Researcher: The target is a DUF2312 domain-containing protein from Rhodobacterales, with this sequence: MSELSNTQKRELIYVSERIKEIAVEKARLEEIRDTLDAGTKDLTESERRQRIYAVERLRRLDDERVEALALRRSYLDDA

The starting binder is a nanobody: EVQLVESGGGLVQAGGFLRLSCELRGSNFKYHSMAWFRQAPGKEREFVAGMSTNGRSVEFVKGRFTISRDNAKSTVYLQMSSLKPEDTAIYFCARSILSSSLRGDSDYTYWGRGTQVTVSS

Modelled complex:
């Protein structure tokens, strides 16, 4: 049975913290998107760009979360 | 610990090609995004190509460079074709912990020493 290396231990902490940060950031972006979508009027150009950014960022955060969970699992399985 | 070992650089004539290699040691290669950056004298380091763990790639706008990876060899490659004098630079391999954008150099925590590519006219 082998221990995780010091690099692996630091990366496990980083990934675990990043998973939590992703959840917080997603909640903020979802609130922005939902607020803009709840309006009954046309969005301004600035608001339209903000919505596009939020949707694109949410997709990237989902991809990162999948990667983070896989890496975290790999370190925990090695322990 | 984690080491990135680049090879394949050198002097080449314009219109030629090179393949750069970068081996990741001391880390589980398949769980990390890899990228190539370059830096010409007096210029800021710029992104060249990146590849995620699932094989998605982002490549230089000019379409002359192709990134690939071989998980069995823990190696990422940069295939460079139709080389031009403006491609002259030190090329660096980099590894992230996680891939968030592939393009941002702040996302990469480990860097190789670089390999010189010189393209003569």
């Amino acid at each position: 049975m082998s221990e995780l290396s010091n690099t692996q231990k630091r990366e496990l902490i980083y990934v675990s913290e990043r998973i939590k940060e992703i959840a917080v950031e997603k909640a903020r972006l979802e609130e922005i998107r939902d607020t803009l979508d709840a309006g009954t009027k046309d969005l301004t150009e600035s608001e339209r760009r903000q919505r596009i950014y939020a949707v694109e960022r949410l997709r990237r955060l989902d991809d990162e979360r999948v990667e983070a969970l896989a890496l975290r699992r790999s370190y925990l399985d090695d322990a | 610990e984690v080491q990135l070992v680049e090879s394949g650089g050198g002097l080449v004539q314009a219109g030629g090609f090179l393949r750069l290699s970068c081996e990741l040691r001391g880390s589980n290669f398949k769980y990390h995004s890899m990228a190539w950056f370059r830096q010409a004298p007096g210029k800021e380091r710029e992104f060249v190509a990146g590849m995620s763990t699932n094989g998605r790639s982002v490549e230089f706008v000019k379409g002359r460079f192709t990134i690939s990876r071989d998980n069995a060899k823990s190696t990422v490659y940069l295939q460079m074709s139709s080389l031009k004098p403006e491609d002259t630079a030190i090329y660096f391999c980099a590894r992230s912990i996680l891939s968030s954008s592939l393009r941002g150099d702040s996302d990469y925590t480990y860097w190789g020493r670089g390999t010189q590519v010189t393209v003569s006219s």

How does it sit?

Modeller: Every structure and binding effect here is computed rather than measured, and numbering is sequential along each chain. The nanobody lies against the target's helices. In CDR3, Arg95 forms a salt bridge with target Glu11, Ile97 and Leu98 pack around target Tyr14, and Ser99 hydrogen-bonds to target Glu67. In CDR1, Tyr31 and His32 rest on target Leu71, while framework Glu1 hydrogen-bonds to target Thr7.

Researcher: What about S101R/Y110I in CDR3? Ser101 has no steady contact, and Tyr110 grazes target Thr7 and Glu11.

Modeller: It ranks about the same, so the starting sequence remains the working design. Arg101 finds no partner and Ile110 only brushes Thr7, leaving the interface much as before.

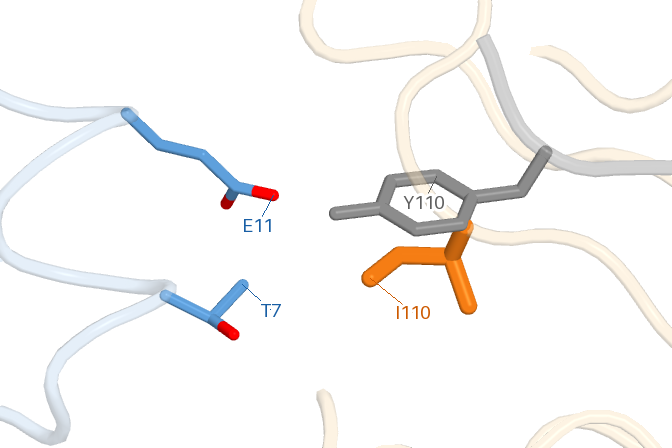
Y110I beside Thr7 and Glu11, with the old side chain gray, the new one orange and target residues blue. In every panel, a dashed line is a polar contact in that particular model; some don't hold up in repeat predictions, and the text doesn't count them.

Researcher: And I97L/L98F? Ile97 packs against target Glu11 and Tyr14, and Leu98 against Tyr14, Arg18, Glu64, Glu67 and Ala68.

Modeller: That is a predicted loss, with no reliable pose. Both replacements are hydrophobic, so shape may matter here, though neither can be blamed separately.

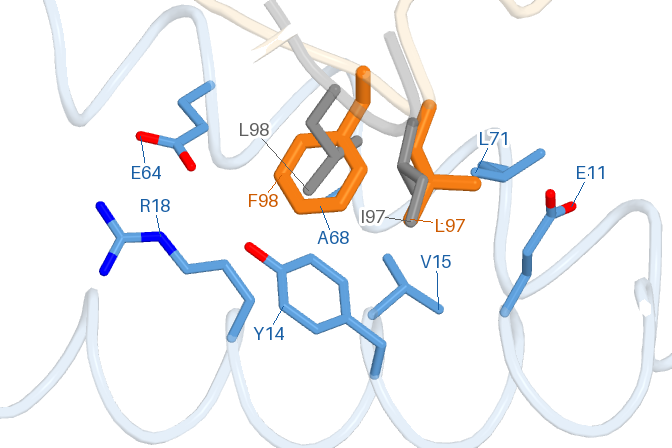
I97L/L98F near target Glu11, Tyr14, Arg18 and Ala68.

Researcher: S96A removes a CDR3 hydroxyl that has no lasting target contact.

Modeller: The ranking is essentially unchanged, and Ser96 stays. Ala96 makes no contact either, although binder Ser100 now touches target Glu64 and Tyr110 settles against Thr7.

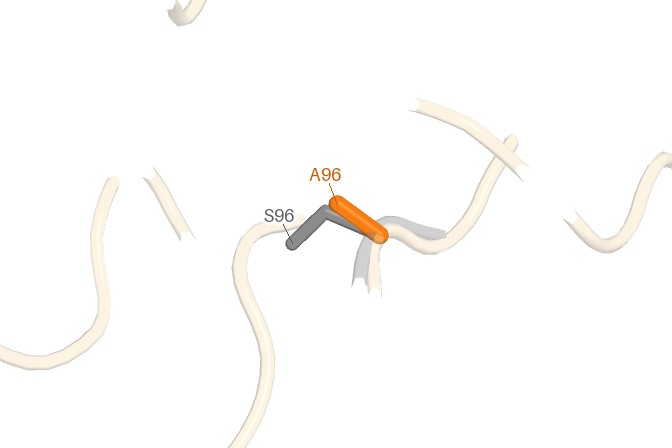
S96A, with no target residue close enough to draw.

Researcher: What of I97L/S101Y, changing the side chain on target Glu11 and Tyr14 along with the unengaged serine?

Modeller: This variant ranks worse, and its placement is uncertain. Both variants with Leu97 lose ground, hinting that isoleucine's branching fits better, but each has a second mutation.

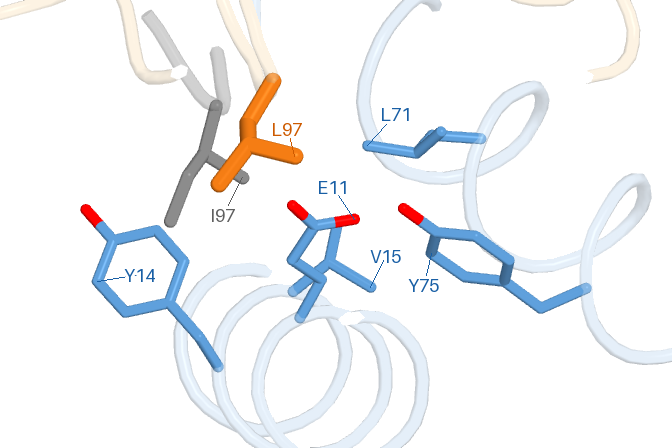
I97L near target Glu11, Tyr14 and Val15.

Researcher: T53V/S101R pairs that serine with CDR2's Thr53, which just reaches target Glu67.

Modeller: There is no appreciable predicted change, so neither is kept. Val53 packs on Glu67 and Arg101 stays unengaged. A nonpolar touch on a carboxylate probably offers little.

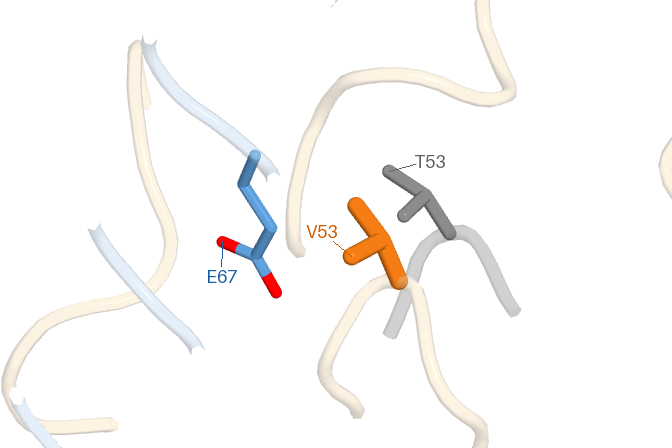
T53V beside target Glu67.

Researcher: In N28K/S101N, neither Asn28 in CDR1 nor Ser101 starts with a steady contact.

Modeller: It is predicted to bind more tightly and becomes the working design. Lys28 forms a salt bridge with target Asp78, hydrogen-bonds to Ser74 and packs on Ser74 and Tyr75. Binder Tyr110 gains a hydrogen bond to Thr7 and Ser100 packs on Glu64, although binder Arg56 nears the like-charged target Arg59. Asn101 stays unengaged, so the long, positive lysine is the likelier contributor, though it is not tested alone.

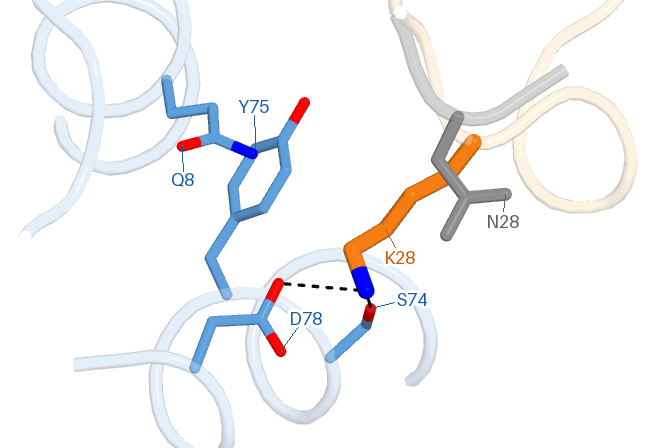
N28K near target Ser74, Tyr75 and Asp78.

Researcher: How about T53Y/S100W? Thr53 now hydrogen-bonds to target Glu67, and Ser100 lies against Glu64.

Modeller: It ranks far worse, without a dependable pose. Large rings may crowd places where small polar side chains meet the glutamates.

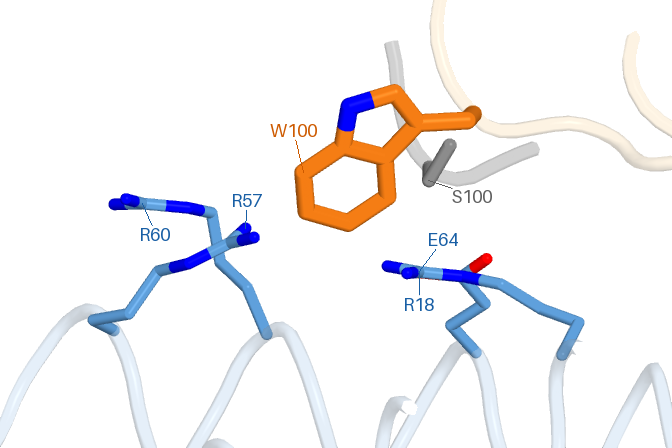
S100W near target Arg18, Arg57, Arg60 and Glu64.

Researcher: S33P/S96A changes CDR1's Ser33, which skims target Glu67, and the noncontacting Ser96.

Modeller: That brings a predicted gain, and both mutations carry forward. Their own contacts hardly change. Elsewhere, binder Thr53 gains a backbone hydrogen bond to Glu67, Arg56 pairs with target Asp63, and Ser100 trades packing for a hydrogen bond to Glu64. Proline may steady the loop, since S96A alone made no difference earlier, but the two could act together.

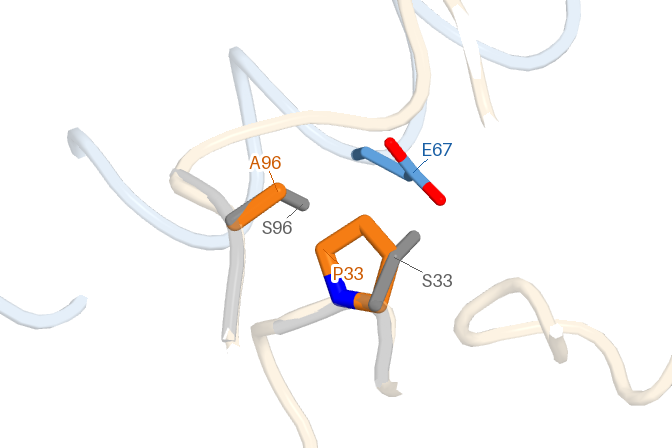
S33P/S96A, with target Glu67.

Researcher: S100T adds a methyl group to the serine bonded to target Glu64.

Modeller: The variant ranks better and is the new working design. Thr100 keeps the hydrogen bond and also packs on Glu64, which plausibly explains the gain. Binder Leu98 leaves Glu64, while Arg56 loses both its Asp63 salt bridge and its unfavorable approach to Arg59.

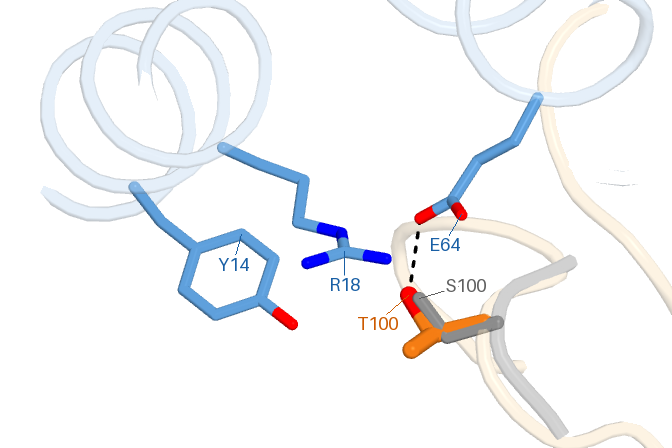
S100T near target Tyr14, Arg18 and Glu64.

Researcher: What happens with I97E, where isoleucine lies on target Glu11 and Tyr14?

Modeller: It is predicted to bind much more weakly. Glu97 still packs there but puts a negative charge beside Glu11, so repulsion is the likely cause. The hydrogen bonds from binder Lys28 to Ser74 and Tyr110 to Thr7 also disappear.

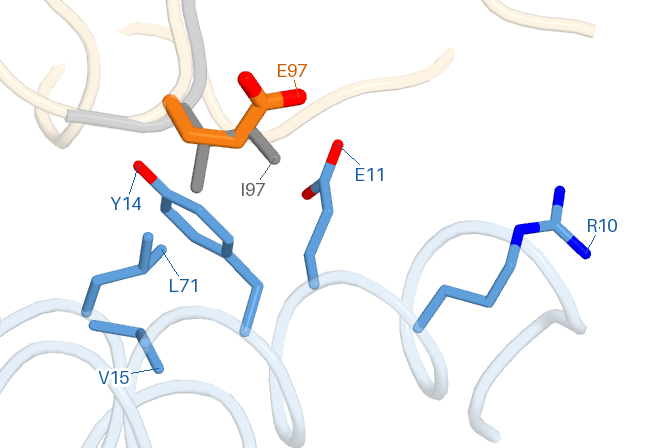
I97E near target Arg10, Glu11 and Tyr14.

Researcher: Consider Y31I/R95S. Tyr31 covers target Ala70, Leu71 and Ser74, and Arg95 pairs with Glu11.

Modeller: The predicted loss is large, and no pose is convincing. Removing a broad ring and a positive charge together may cost both packing and attraction.

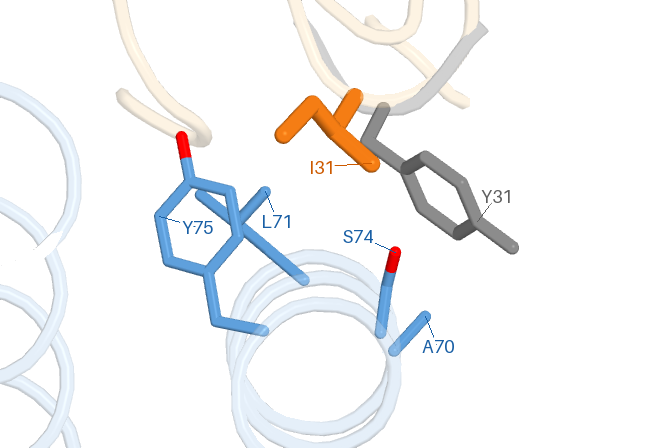
Y31I laid onto the working design's pose, near target Ala70, Leu71 and Ser74.

Researcher: R95S/Y110N replaces the same arginine, plus the tyrosine that packs on and hydrogen-bonds to target Thr7.

Modeller: This one ranks much worse. Neither new residue holds a contact, probably because both are too short. The nanobody shifts: its Ser27 bonds to Glu11, but His32 leaves Leu71 and Ser99 loses its backbone bond to Glu67.

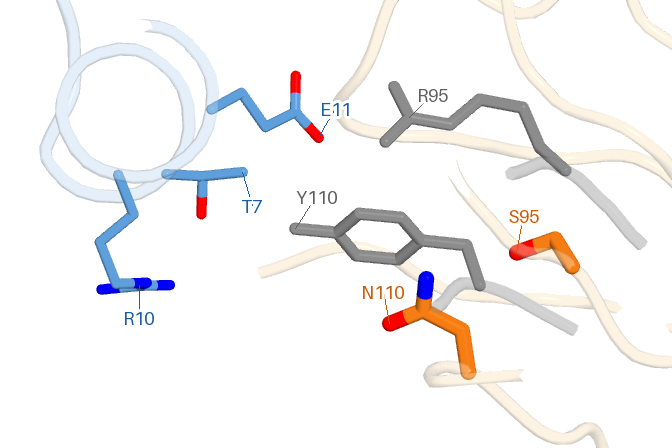
R95S/Y110N near target Thr7, Arg10 and Glu11.

Researcher: And H32L/T100N? His32 packs on target Leu71 and hydrogen-bonds to Tyr75, while Thr100 holds Glu64.

Modeller: Predicted binding is far weaker, with no trustworthy pose. Leucine cannot supply histidine's hydrogen bond, and asparagine may fit Glu64 less well. Either could be responsible.

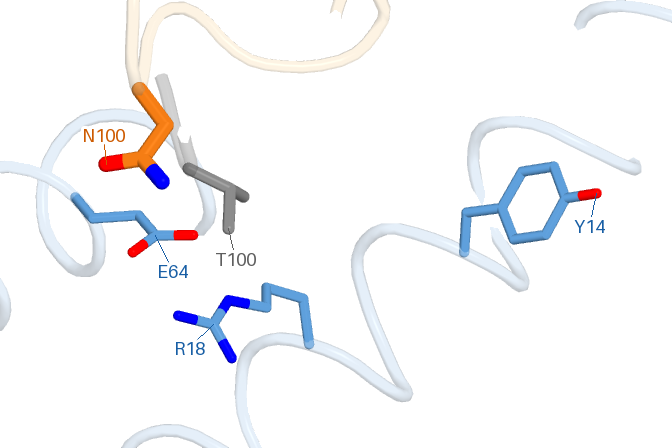
T100N near target Tyr14, Arg18 and Glu64.

Researcher: H32T/T109Q changes that histidine along with CDR3's Thr109, which scarcely meets target Glu11.

Modeller: It also ranks far worse and has no settled placement. Both variants lacking His32 fare poorly, suggesting its polar ring suits Leu71 and Tyr75, though neither isolates it.

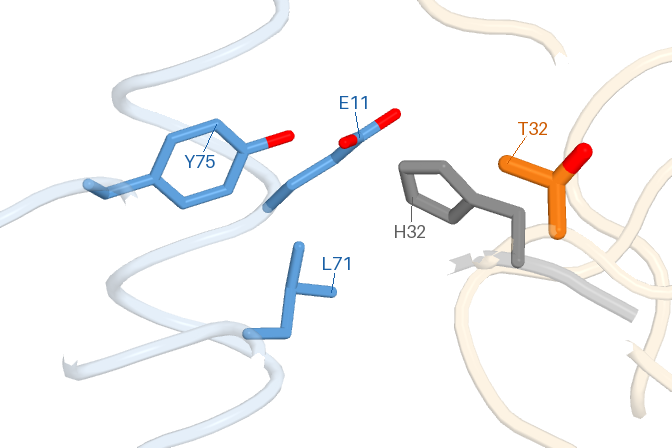
H32T near target Glu11, Leu71 and Tyr75.

Researcher: What does R95Y do alone, at the salt bridge to target Glu11?

Modeller: It gives a large predicted loss. Tyr95 hydrogen-bonds to Glu11, and binder Val2 and Ser27 gain contacts, but Thr100 loses its bond to Glu64. A neutral hydrogen bond apparently cannot replace the charge pair, consistent with both R95S variants.

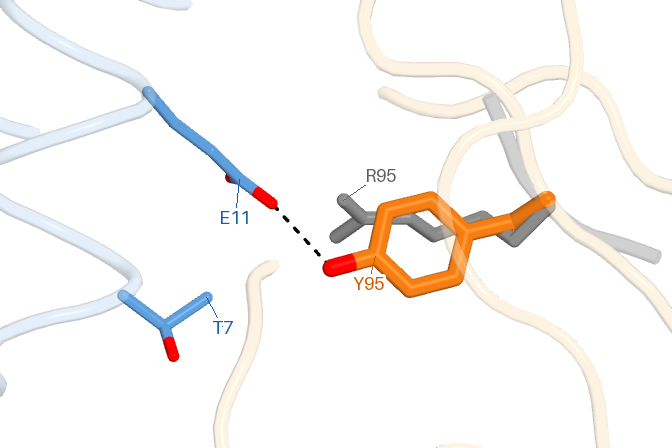
R95Y near target Thr7 and Glu11.

Researcher: Y31W/T109N enlarges the ring on target Ala70, Leu71 and Ser74, and replaces the threonine at the edge of Glu11.

Modeller: It is predicted to bind more weakly. Yet Trp31 keeps the packing and adds a hydrogen bond to Ser74, and Asn109 bonds to Glu11. The contacts do not explain this result.

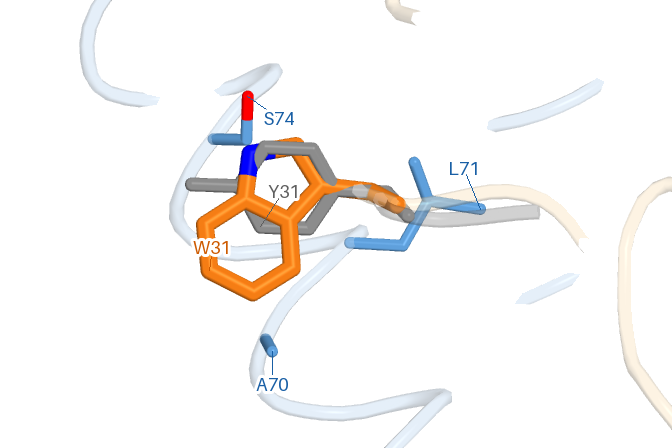
Y31W near target Ala70, Leu71 and Ser74.

Researcher: How does K28R/L98F fare? Lys28 engages target Ser74, Tyr75 and Asp78, and Leu98 sits among Tyr14, Val15, Arg18, Glu67 and Ala68.

Modeller: It ranks far worse, with an unresolved pose. Arginine keeps the charge, and Phe98 appears in an earlier loss, so an oversized ring is a reasonable but unproven suspect.

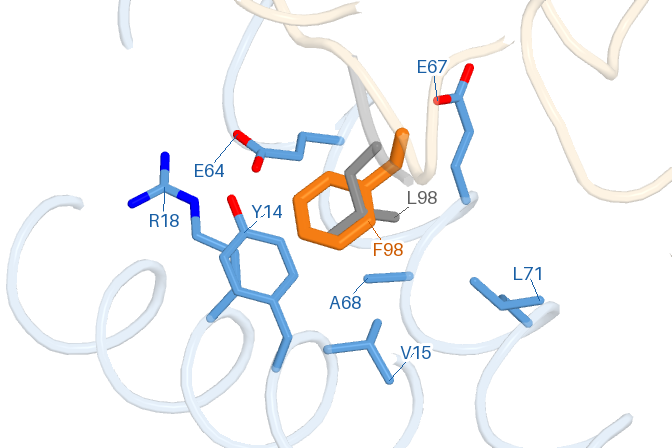
L98F among target Tyr14, Val15, Arg18, Glu67 and Ala68.

Researcher: S52L/L98M changes that leucine and CDR2's Ser52, which lightly touches target Glu67.

Modeller: The result is a large predicted loss. Leu52 has no steady contact, and Met98 reaches Glu64 but gives up Val15. Binder Lys28 loses Ser74 and Tyr75, and Thr53 its hydrogen bond to Glu67. Either mutation may disturb how the loops sit.

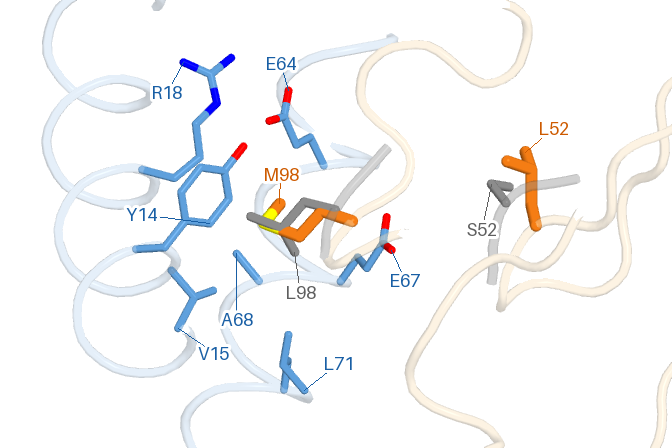
S52L/L98M, with target Tyr14, Val15, Arg18, Glu64 and Glu67.

Researcher: Which design comes out best overall?

Modeller: The one carrying N28K/S33P/S96A/S100T/S101N ranks far better than the start and has a confidently predicted interface. Its sequence is: EVQLVESGGGLVQAGGFLRLSCELRGSKFKYHPMAWFRQAPGKEREFVAGMSTNGRSVEFVKGRFTISRDNAKSTVYLQMSSLKPEDTAIYFCARAILSTNLRGDSDYTYWGRGTQVTVSS

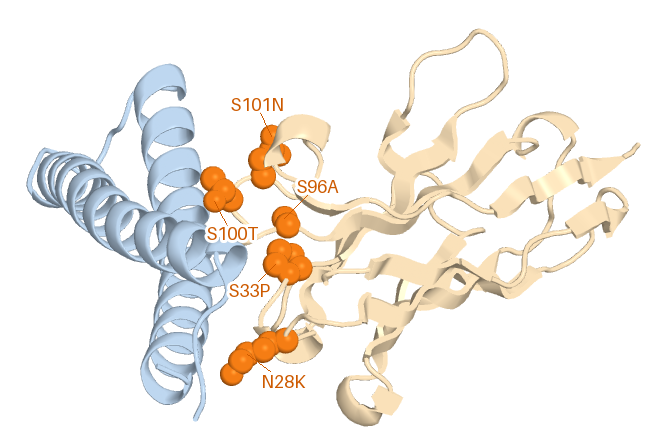
The final complex, with the target pale blue, the binder pale orange and the changed side chains as orange spheres.

Researcher: So what does this target want from a binder?

Modeller: The predictions favor a snug hydrophobic center, with binder Ile97 and Leu98 around target Tyr14, and the rings of Tyr31 and His32 on Leu71. Around it, they favor positive side chains facing acidic ones: binder Arg95 at target Glu11, and Lys28 at Asp78. Small hydroxyl residues suit the other glutamates, with binder Thr53 and Ser99 at Glu67 and Thr100 at Glu64, while Tyr110 holds target Thr7. Pro33 and Ala96 may help indirectly, and position 101 shows no steady contact.

They argue most clearly against a negative charge at binder position 97 or losing the positive one at 95. Paired mutations also caution against replacing His32, reshaping Ile97 or Leu98, and putting large rings at 53 and 100. Extra contacts alone do not ensure tighter predicted binding.